# Minibinder designs against a Hyphomonas LprI-like protein

The target was the lysozyme inhibitor LprI-like N-terminal domain-containing protein from unclassified Hyphomonas.

Target sequence (possibly one domain of the protein): MRFLLIAAWVGISTAAVHAEESPPADDWKTPAIEQVEACRQIGTIDHGPSEDCIGLIVAACPGKNGSTSSMVECFEIERQYWASQIAAPLRTLRDYKARYDSDDEYAVAPRLDTYQQNWEVWLRNKCDFAGLRYGRGSIGRITRGLCEMRTTGERVLELELMVRQDVRQ

Starting binder, the initial reference: MIDFEGKTPEEIIEIVNASPDDYSKDEIYEAADWLIKNGGFELDGVENLSEDQLEEVKEVLWYLLR

Predicted complex (target, then binder):
């Protein structure tokens, strides 16, 4: 369904309506996500994911210098962003590899799903340990939060690199 | 360079957050170290950290300061 009329209307009378639908003045997440996505575009051009893009949502988070709970929430918000970015490159890889899988013993697509399931278990164990090293308390909570955010972001960048390398276009 | 003399932890956080791109990673690490020593984050058990543990905590704080 092509919405050429919607695009034309966005430029006409809906310019004022478009301004009304601007994010609320206190919406910090939308511009932070735009910064992450702009950062990720630069990494694509330079032939490598930029891990410097990880942490940009936290940098904009209002609670990042507050209580331990607010710091952990900032990490969790960015972790949720990166987690939301996993499914698309996985689908692209799975669909591409399934077209070229010709032998059940050497099939790539189902092994990709198994790898992702094992990665999720490994993430939990890695980051649980990252927190437990400090025992109970605030330090363990923030080290766990960083571990979960950074490791999830790194996984997204890794999957996207595989897409660029394996899926022509 | 960050000027720590006569500053409160809140002032140091404001200085860094106002212009995060003006500071290198090492300068942010220095601010993190200063904030830990001066009570800026009120983290449990900070006084008992080994040198290696302190370095890891400073890495976490870098994400919160940048």
């Amino acid at each position: 369904m092509r919405f050429l009329l919607i695009a034309a209307w966005v430029g006409i009378s809906t310019a004022a309506v478009h301004a009304e639908e601007s994010p609320p003045a206190d919406d910090w997440k939308t511009p932070a996500i735009e910064q992450v996505e702009a950062c990720r575009q630069i990494g694509t051009i330079d032939h490598g994911p930029s891990e410097d893009c990880i942490g940009l949502i936290v940098a904009a988070c209002p609670g990042k210098n507050g209580s331990t709970s607010s710091m952990v929430e900032c990490f969790e918000i960015e972790r949720q962003y990166w987690a939301s970015q996993i499914a698309a490159p996985l689908r692209t890889l799975r669909d591409y590899k399934a077209r070229y899988d010709s032998d059940d013993e050497y099939a790539v697509a189902p092994r990709l799903d198994t790898y992702q399931q094992n990665w999720e278990v490994w993430l939990r164990n890695k980051c649980d340990f990252a927190g437990l090293r400090y025992g109970r308390g605030s330090i363990g909570r923030i080290t766990r939060g960083l571990c979960e955010m950074r490791t999830t972001g790194e996984r997204v960048l890794e999957l996207e690199l595989m897409v660029r390398q394996d899926v022509r276009q | 360079m960050i000027d720590f003399e006569g500053k409160t932890p809140e002032e140091i956080i404001e200085i860094v957050n106002a212009s995060p791109d003006d500071y290198s990673k090492d300068e942010i690490y220095e601010a993190a170290d200063w904030l830990i020593k001066n009570g800026g984050f009120e983290l449990d058990g900070v006084e008992n950290l080994s040198e290696d543990q302190l370095e890891e905590v400073k890495e976490v704080l870098w994400y919160l300061l940048r």

All structures and outcomes here were predicted by computation, and none was checked by experiment.

1. L43Y was strongly disfavored by the calculation. In the reference, this binder loop leucine rested against target I139 and I142; with tyrosine, the binder could not be placed reliably. The larger, more polar ring probably fitted poorly against these aliphatic side chains.

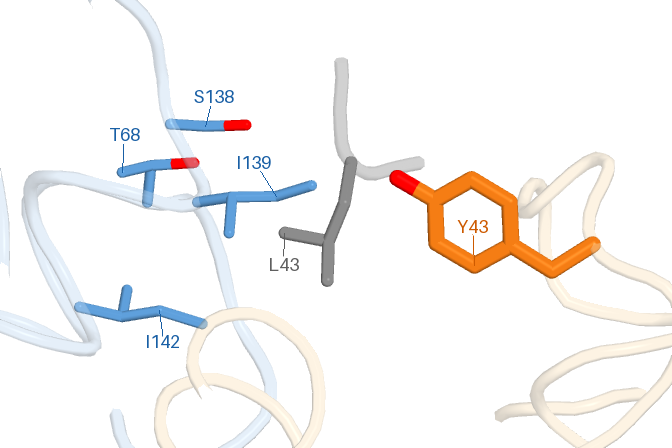
L43Y laid onto the reference pose near target T68, S138, I139 and I142, with the old side chain gray, the new one orange and target residues blue. Here and below, any dashes link polar atoms that lie close in one sampled model; a bond that most other predictions lack is treated as absent in the text.

2. G45S with E59P was predicted to be very damaging. Binder G45 had only grazed target I139, while binder E59 formed a salt bridge with target R150. No dependable complex emerged. Proline removed the charge and may have distorted helix 3, though its effect was not separated from that of the serine.

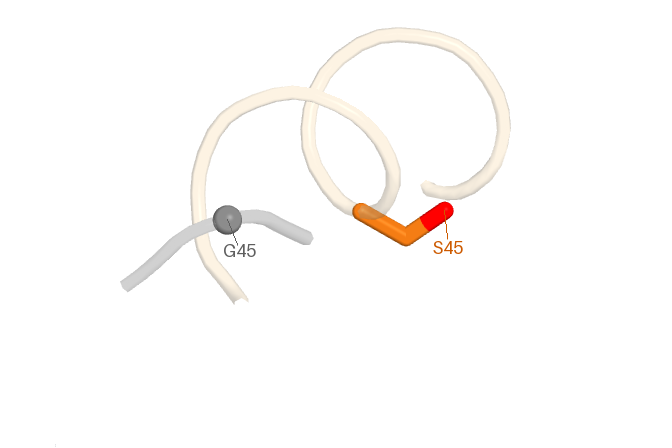
G45S laid onto the reference pose, with no target residue near enough to be drawn.

3. L64Q was expected to give a much weaker binder. The leucine, in binder helix 3, had lain against target K64, M71 and F75, with a backbone hydrogen bond to target N65. The variant's placement was uncertain, but a polar amide would plausibly be a poor partner for methionine and phenylalanine.

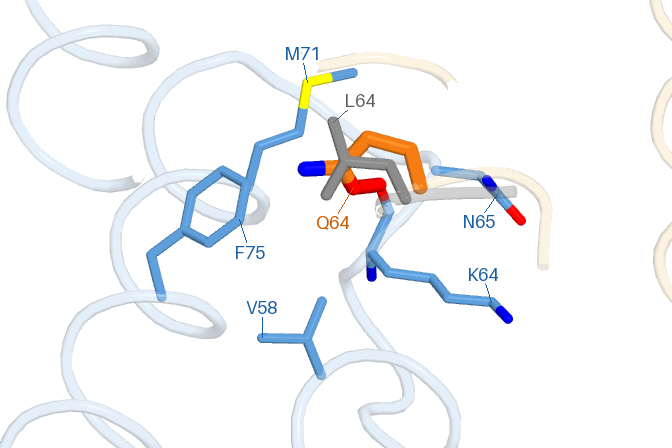
L64Q with target V58, K64, N65, M71 and F75.

4. Y63I was predicted to destabilize the complex. The helix 3 tyrosine had spanned target G55, L146 and M149, whereas isoleucine reached only L146. Binder E59 also lost its salt bridge to target R150, and binder V60 its contact with target I142. New contacts from binder Q53 and V57 apparently did not make up for these losses.

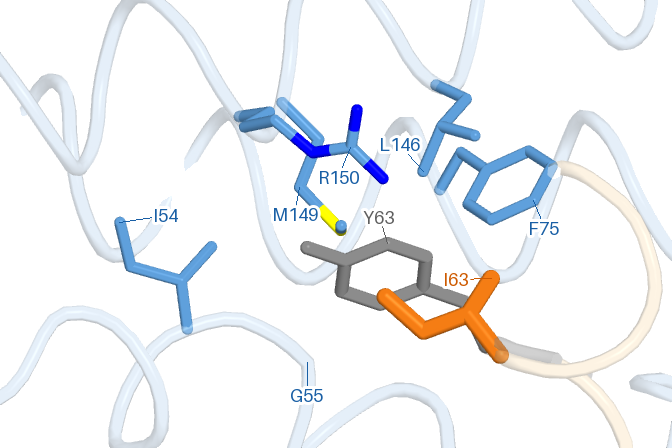
Y63I with target I54, G55, F75, L146, M149 and R150.

5. The pairing of E56I and E59Q was heavily disfavored. These helix 3 glutamates had formed salt bridges with target R133 and R150, respectively, and E56 also hydrogen-bonded to target Y134. The design had no well-defined binding mode. Losing the acidic partners of both arginines was a likely cause, but neither substitution was tried alone.

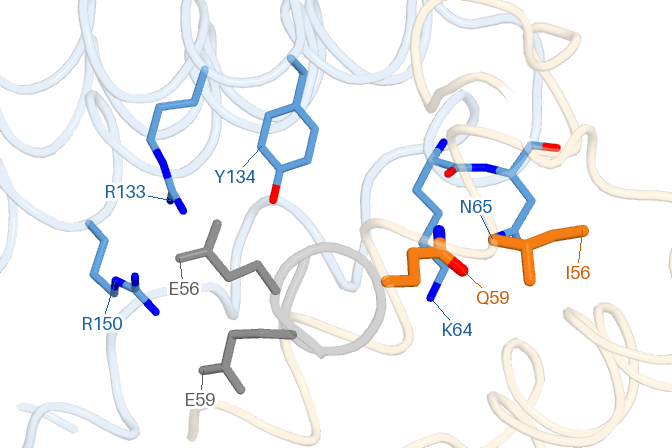
E56I and E59Q laid onto the reference pose, with target K64, N65, R133, Y134 and R150.

6. V46T was predicted to be advantageous, and this design became the reference. Threonine, similar in shape to valine, kept the loop's contact with target I139. Binder D44 gained backbone-to-backbone hydrogen bonds with target S138 and I139, and binder Q53 gained a hydrogen bond to the backbone of target R133, while binder L49 lost contact with I139. The more polar residue may have helped the loop settle against the target's main chain.

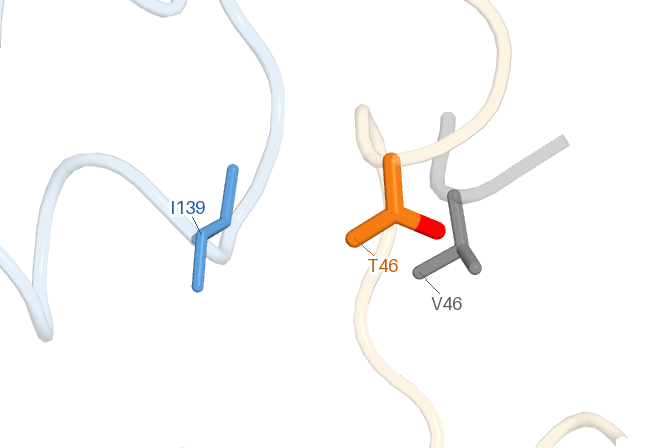
V46T beside target I139.

7. F41W with Q53I was predicted to destabilize the complex severely. Binder F41, in the loop, had touched target N65 and M71. Binder Q53, in helix 3, had leaned on target Y134 and hydrogen-bonded to the backbone of target R133. The variant could not be positioned with confidence. Isoleucine's side chain cannot make that bond, and tryptophan may have been too bulky; either could have contributed.

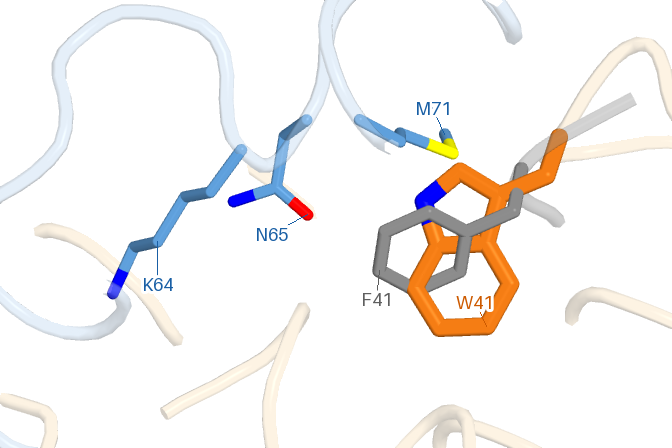
F41W with target K64, N65 and M71.

8. The design carrying L64F and L65E was expected to be a far weaker binder. Binder L64 had sat against target K64, M71 and F75, while binder L65 merely brushed K64. With no trustworthy model of the new complex, crowding by the ring and an unsuitable charge next to it both remained possible explanations.

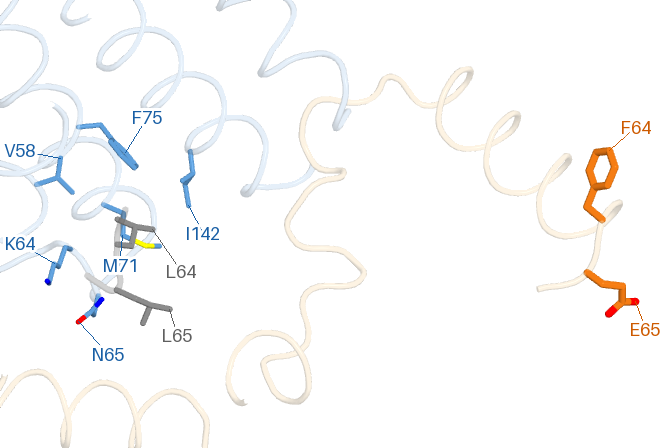
L64F and L65E laid onto the reference pose, with target V58, K64, N65, M71, F75 and I142.

9. Q53M and R66M together were strongly disfavored. Binder M53 lay against target R133 and Y134, and the terminal M66 against target G55, L56 and A59, with a backbone hydrogen bond to target K64. However, the old side chains' hydrogen bonds to the target backbone, at R133 and I54, disappeared, as did the packing of binder E56 against Y134. Added nonpolar contact seemed a poor exchange for those bonds.

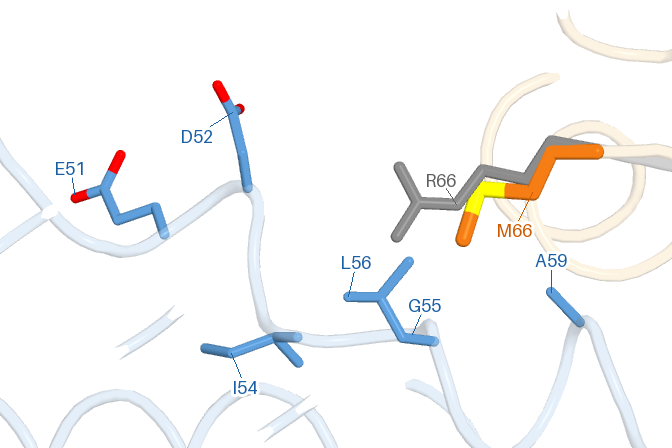
R66M with target E51, D52, I54, G55, L56 and A59.

10. D52Q with L65D, both in helix 3, was predicted to be highly damaging. Binder D52 and L65 had made only glancing contact with target R133 and K64, respectively, and the variant found no reliable position. Such marginal contacts did not explain so large an effect. As in design 8, an acid replaced L65, but again alongside another substitution.

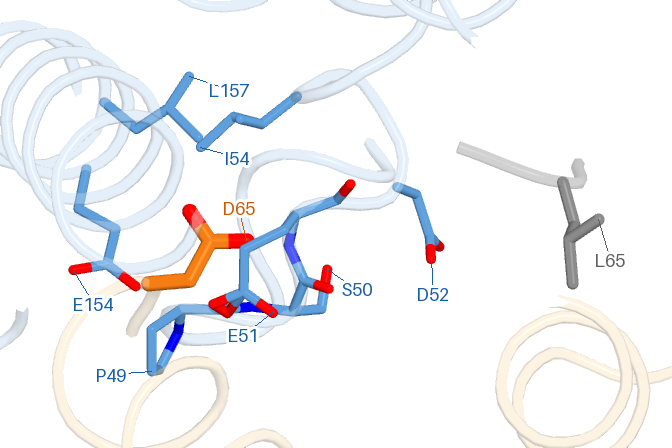
L65D laid onto the reference pose, with target P49, S50, E51, D52, I54, E154 and L157.

11. N17Q with E56D was predicted to stabilize the complex, and both were carried into the new reference. Binder Q17, in helix 1, kept the hydrogen bond to target N65, and the shorter D56 kept the salt bridge to target R133 and the hydrogen bond to target Y134. Binder E42 gained a hydrogen bond to the backbone of target T68, and binder D44 gained contact with target S138, although binder I13, L43 and V57 lost some packing. Changing side-chain length while preserving the chemistry may have improved the fit, but neither substitution could be credited alone.

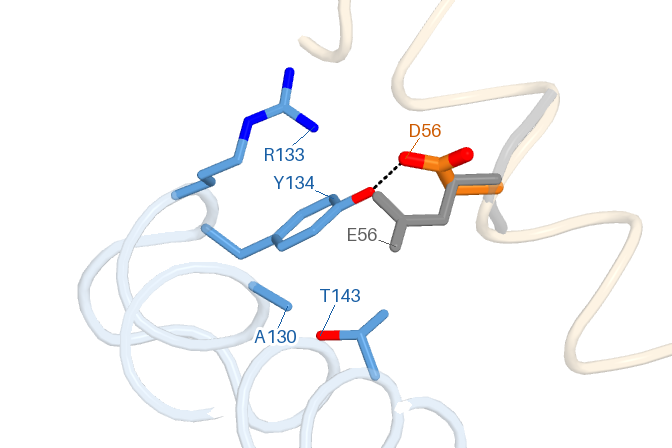
E56D with target A130, R133, Y134 and T143.

12. V16I with S50D was favored by the calculation and became the reference. Binder position 16, in helix 1, had no consistent target contact before or after. In the loop, D50 just reached target R133, which the serine had not. Binder L43 and V57 regained contact with target I139 and Y134, respectively, while binder D44 lost some contact with target S138. Extra negative charge near the arginine may have helped, as might better packing within the binder.

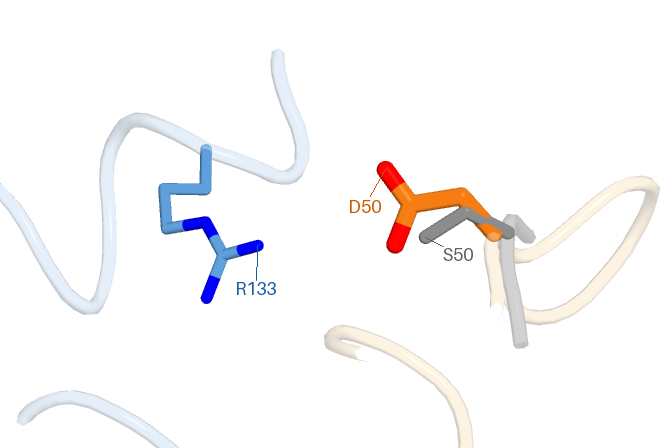
S50D beside target R133.

13. T46V with Y63M was expected to yield a much weaker binder. The restored valine no longer held steadily to target I139. Methionine kept the tyrosine's contacts with target G55 and L146 but not those with F75 and M149, and binder L43, Q53 and V57 also lost interactions. Designs 4 and 6 suggested that both substitutions could have contributed.

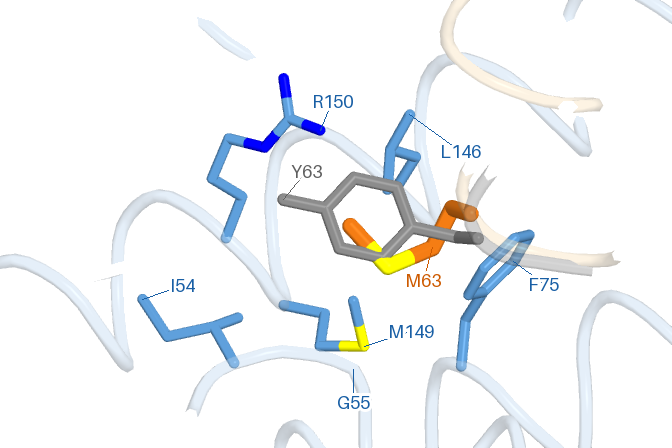
Y63M with target I54, G55, F75, L146, M149 and R150.

14. Y63M with L64Y was predicted to be damaging. Here binder M63 touched target F75, L146 and M149 but lost G55. Binder Y64 kept the leucine's contacts with target K64 and M71, lost F75, added S70 and C74, and formed hydrogen bonds with K64, N65 and S70. Despite some new packing elsewhere, binder Q17, E42 and D44 lost hydrogen bonds. Accommodating the new side chains may have shifted the binder at the expense of those bonds.

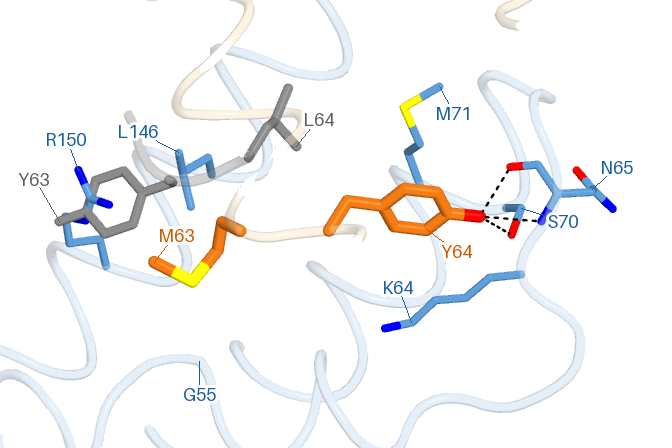
Y63M and L64Y with target G55, K64, N65, S70, M71, L146 and R150.

15. F41D and D52E together were predicted to destabilize the complex greatly. Binder F41 had lightly touched target K64, N65 and M71, whereas aspartate made no lasting contact. Binder E52 turned a marginal contact with target R133 into a salt bridge, but binder E42 lost its packing against target S67 and its hydrogen bond to T68, and binder V57 left target Y134. Disturbance of the loop may have outweighed the new charge pair.

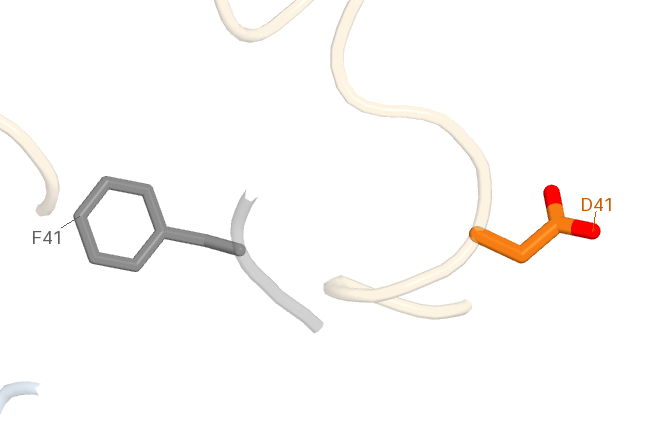
F41D with the reference binder laid onto the new pose and no target residue near enough to be drawn.

16. F41K alone was strongly disfavored. Lysine still skimmed target N65 and M71, much as phenylalanine had, and binder D44 gained a backbone hydrogen bond to target S138. Yet binder E42 again lost the same interactions with target S67 and T68. Because this happened with either charge at position 41, the phenylalanine probably helped to shape the loop despite its light contact with the target.

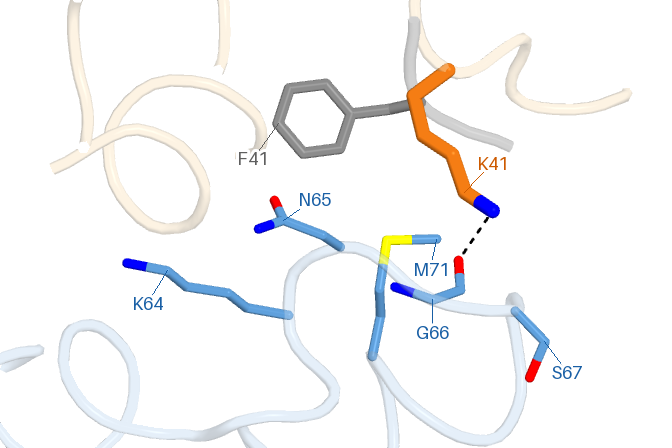
F41K with target K64, N65, G66, S67 and M71.

Design 12 was the best overall and was expected to be a much stronger binder than the starting design, with a confidently predicted interface. It carried V16I, N17Q, V46T, S50D and E56D.

Final sequence: MIDFEGKTPEEIIEIIQASPDDYSKDEIYEAADWLIKNGGFELDGTENLDEDQLEDVKEVLWYLLR

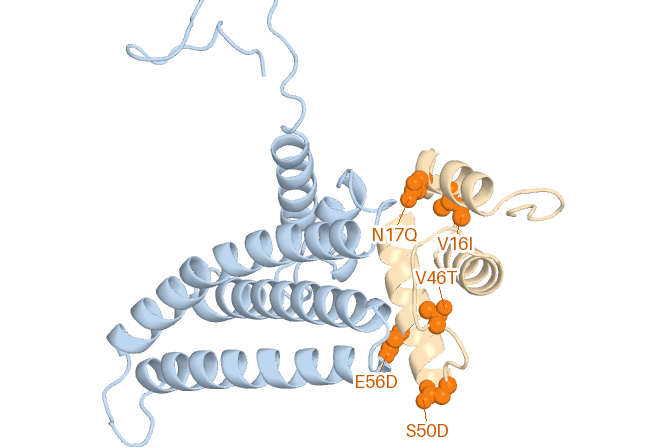
The whole final complex, with the target pale blue, the binder pale orange and side chains that differ from the start as orange spheres.

The predictions favored a binder whose helix 3 presented a nonpolar face: V57 against target Y134 and I139, V60 against I142, T143 and L146, a broad aromatic Y63 across G55, F75, L146 and M149, and an aliphatic L64 against K64, M71 and F75. Alongside this face, they favored acids at binder positions 56 and 59 for target R133 and R150, and hydrogen-bond donors at 53 and 66 for the target backbone. An amide at binder position 17 met target N65. In the binder loop, the preferred residues were phenylalanine at 41, leucine at 43 and threonine at 46, with E42 and D44 bonding to the target's main chain.

The substitutions to avoid, by these predictions, were charge at binder position 41, tyrosine at 43, a nonaromatic residue at 63 and a polar one at 64. Designs with an aromatic at 64, an acid at 65, proline in helix 3, or the loss of its salt bridges or of the donors at 53 and 66 were also disfavored, although those changes were seen only in pairs. The predicted gains came from modest substitutions around an unchanged nonpolar face.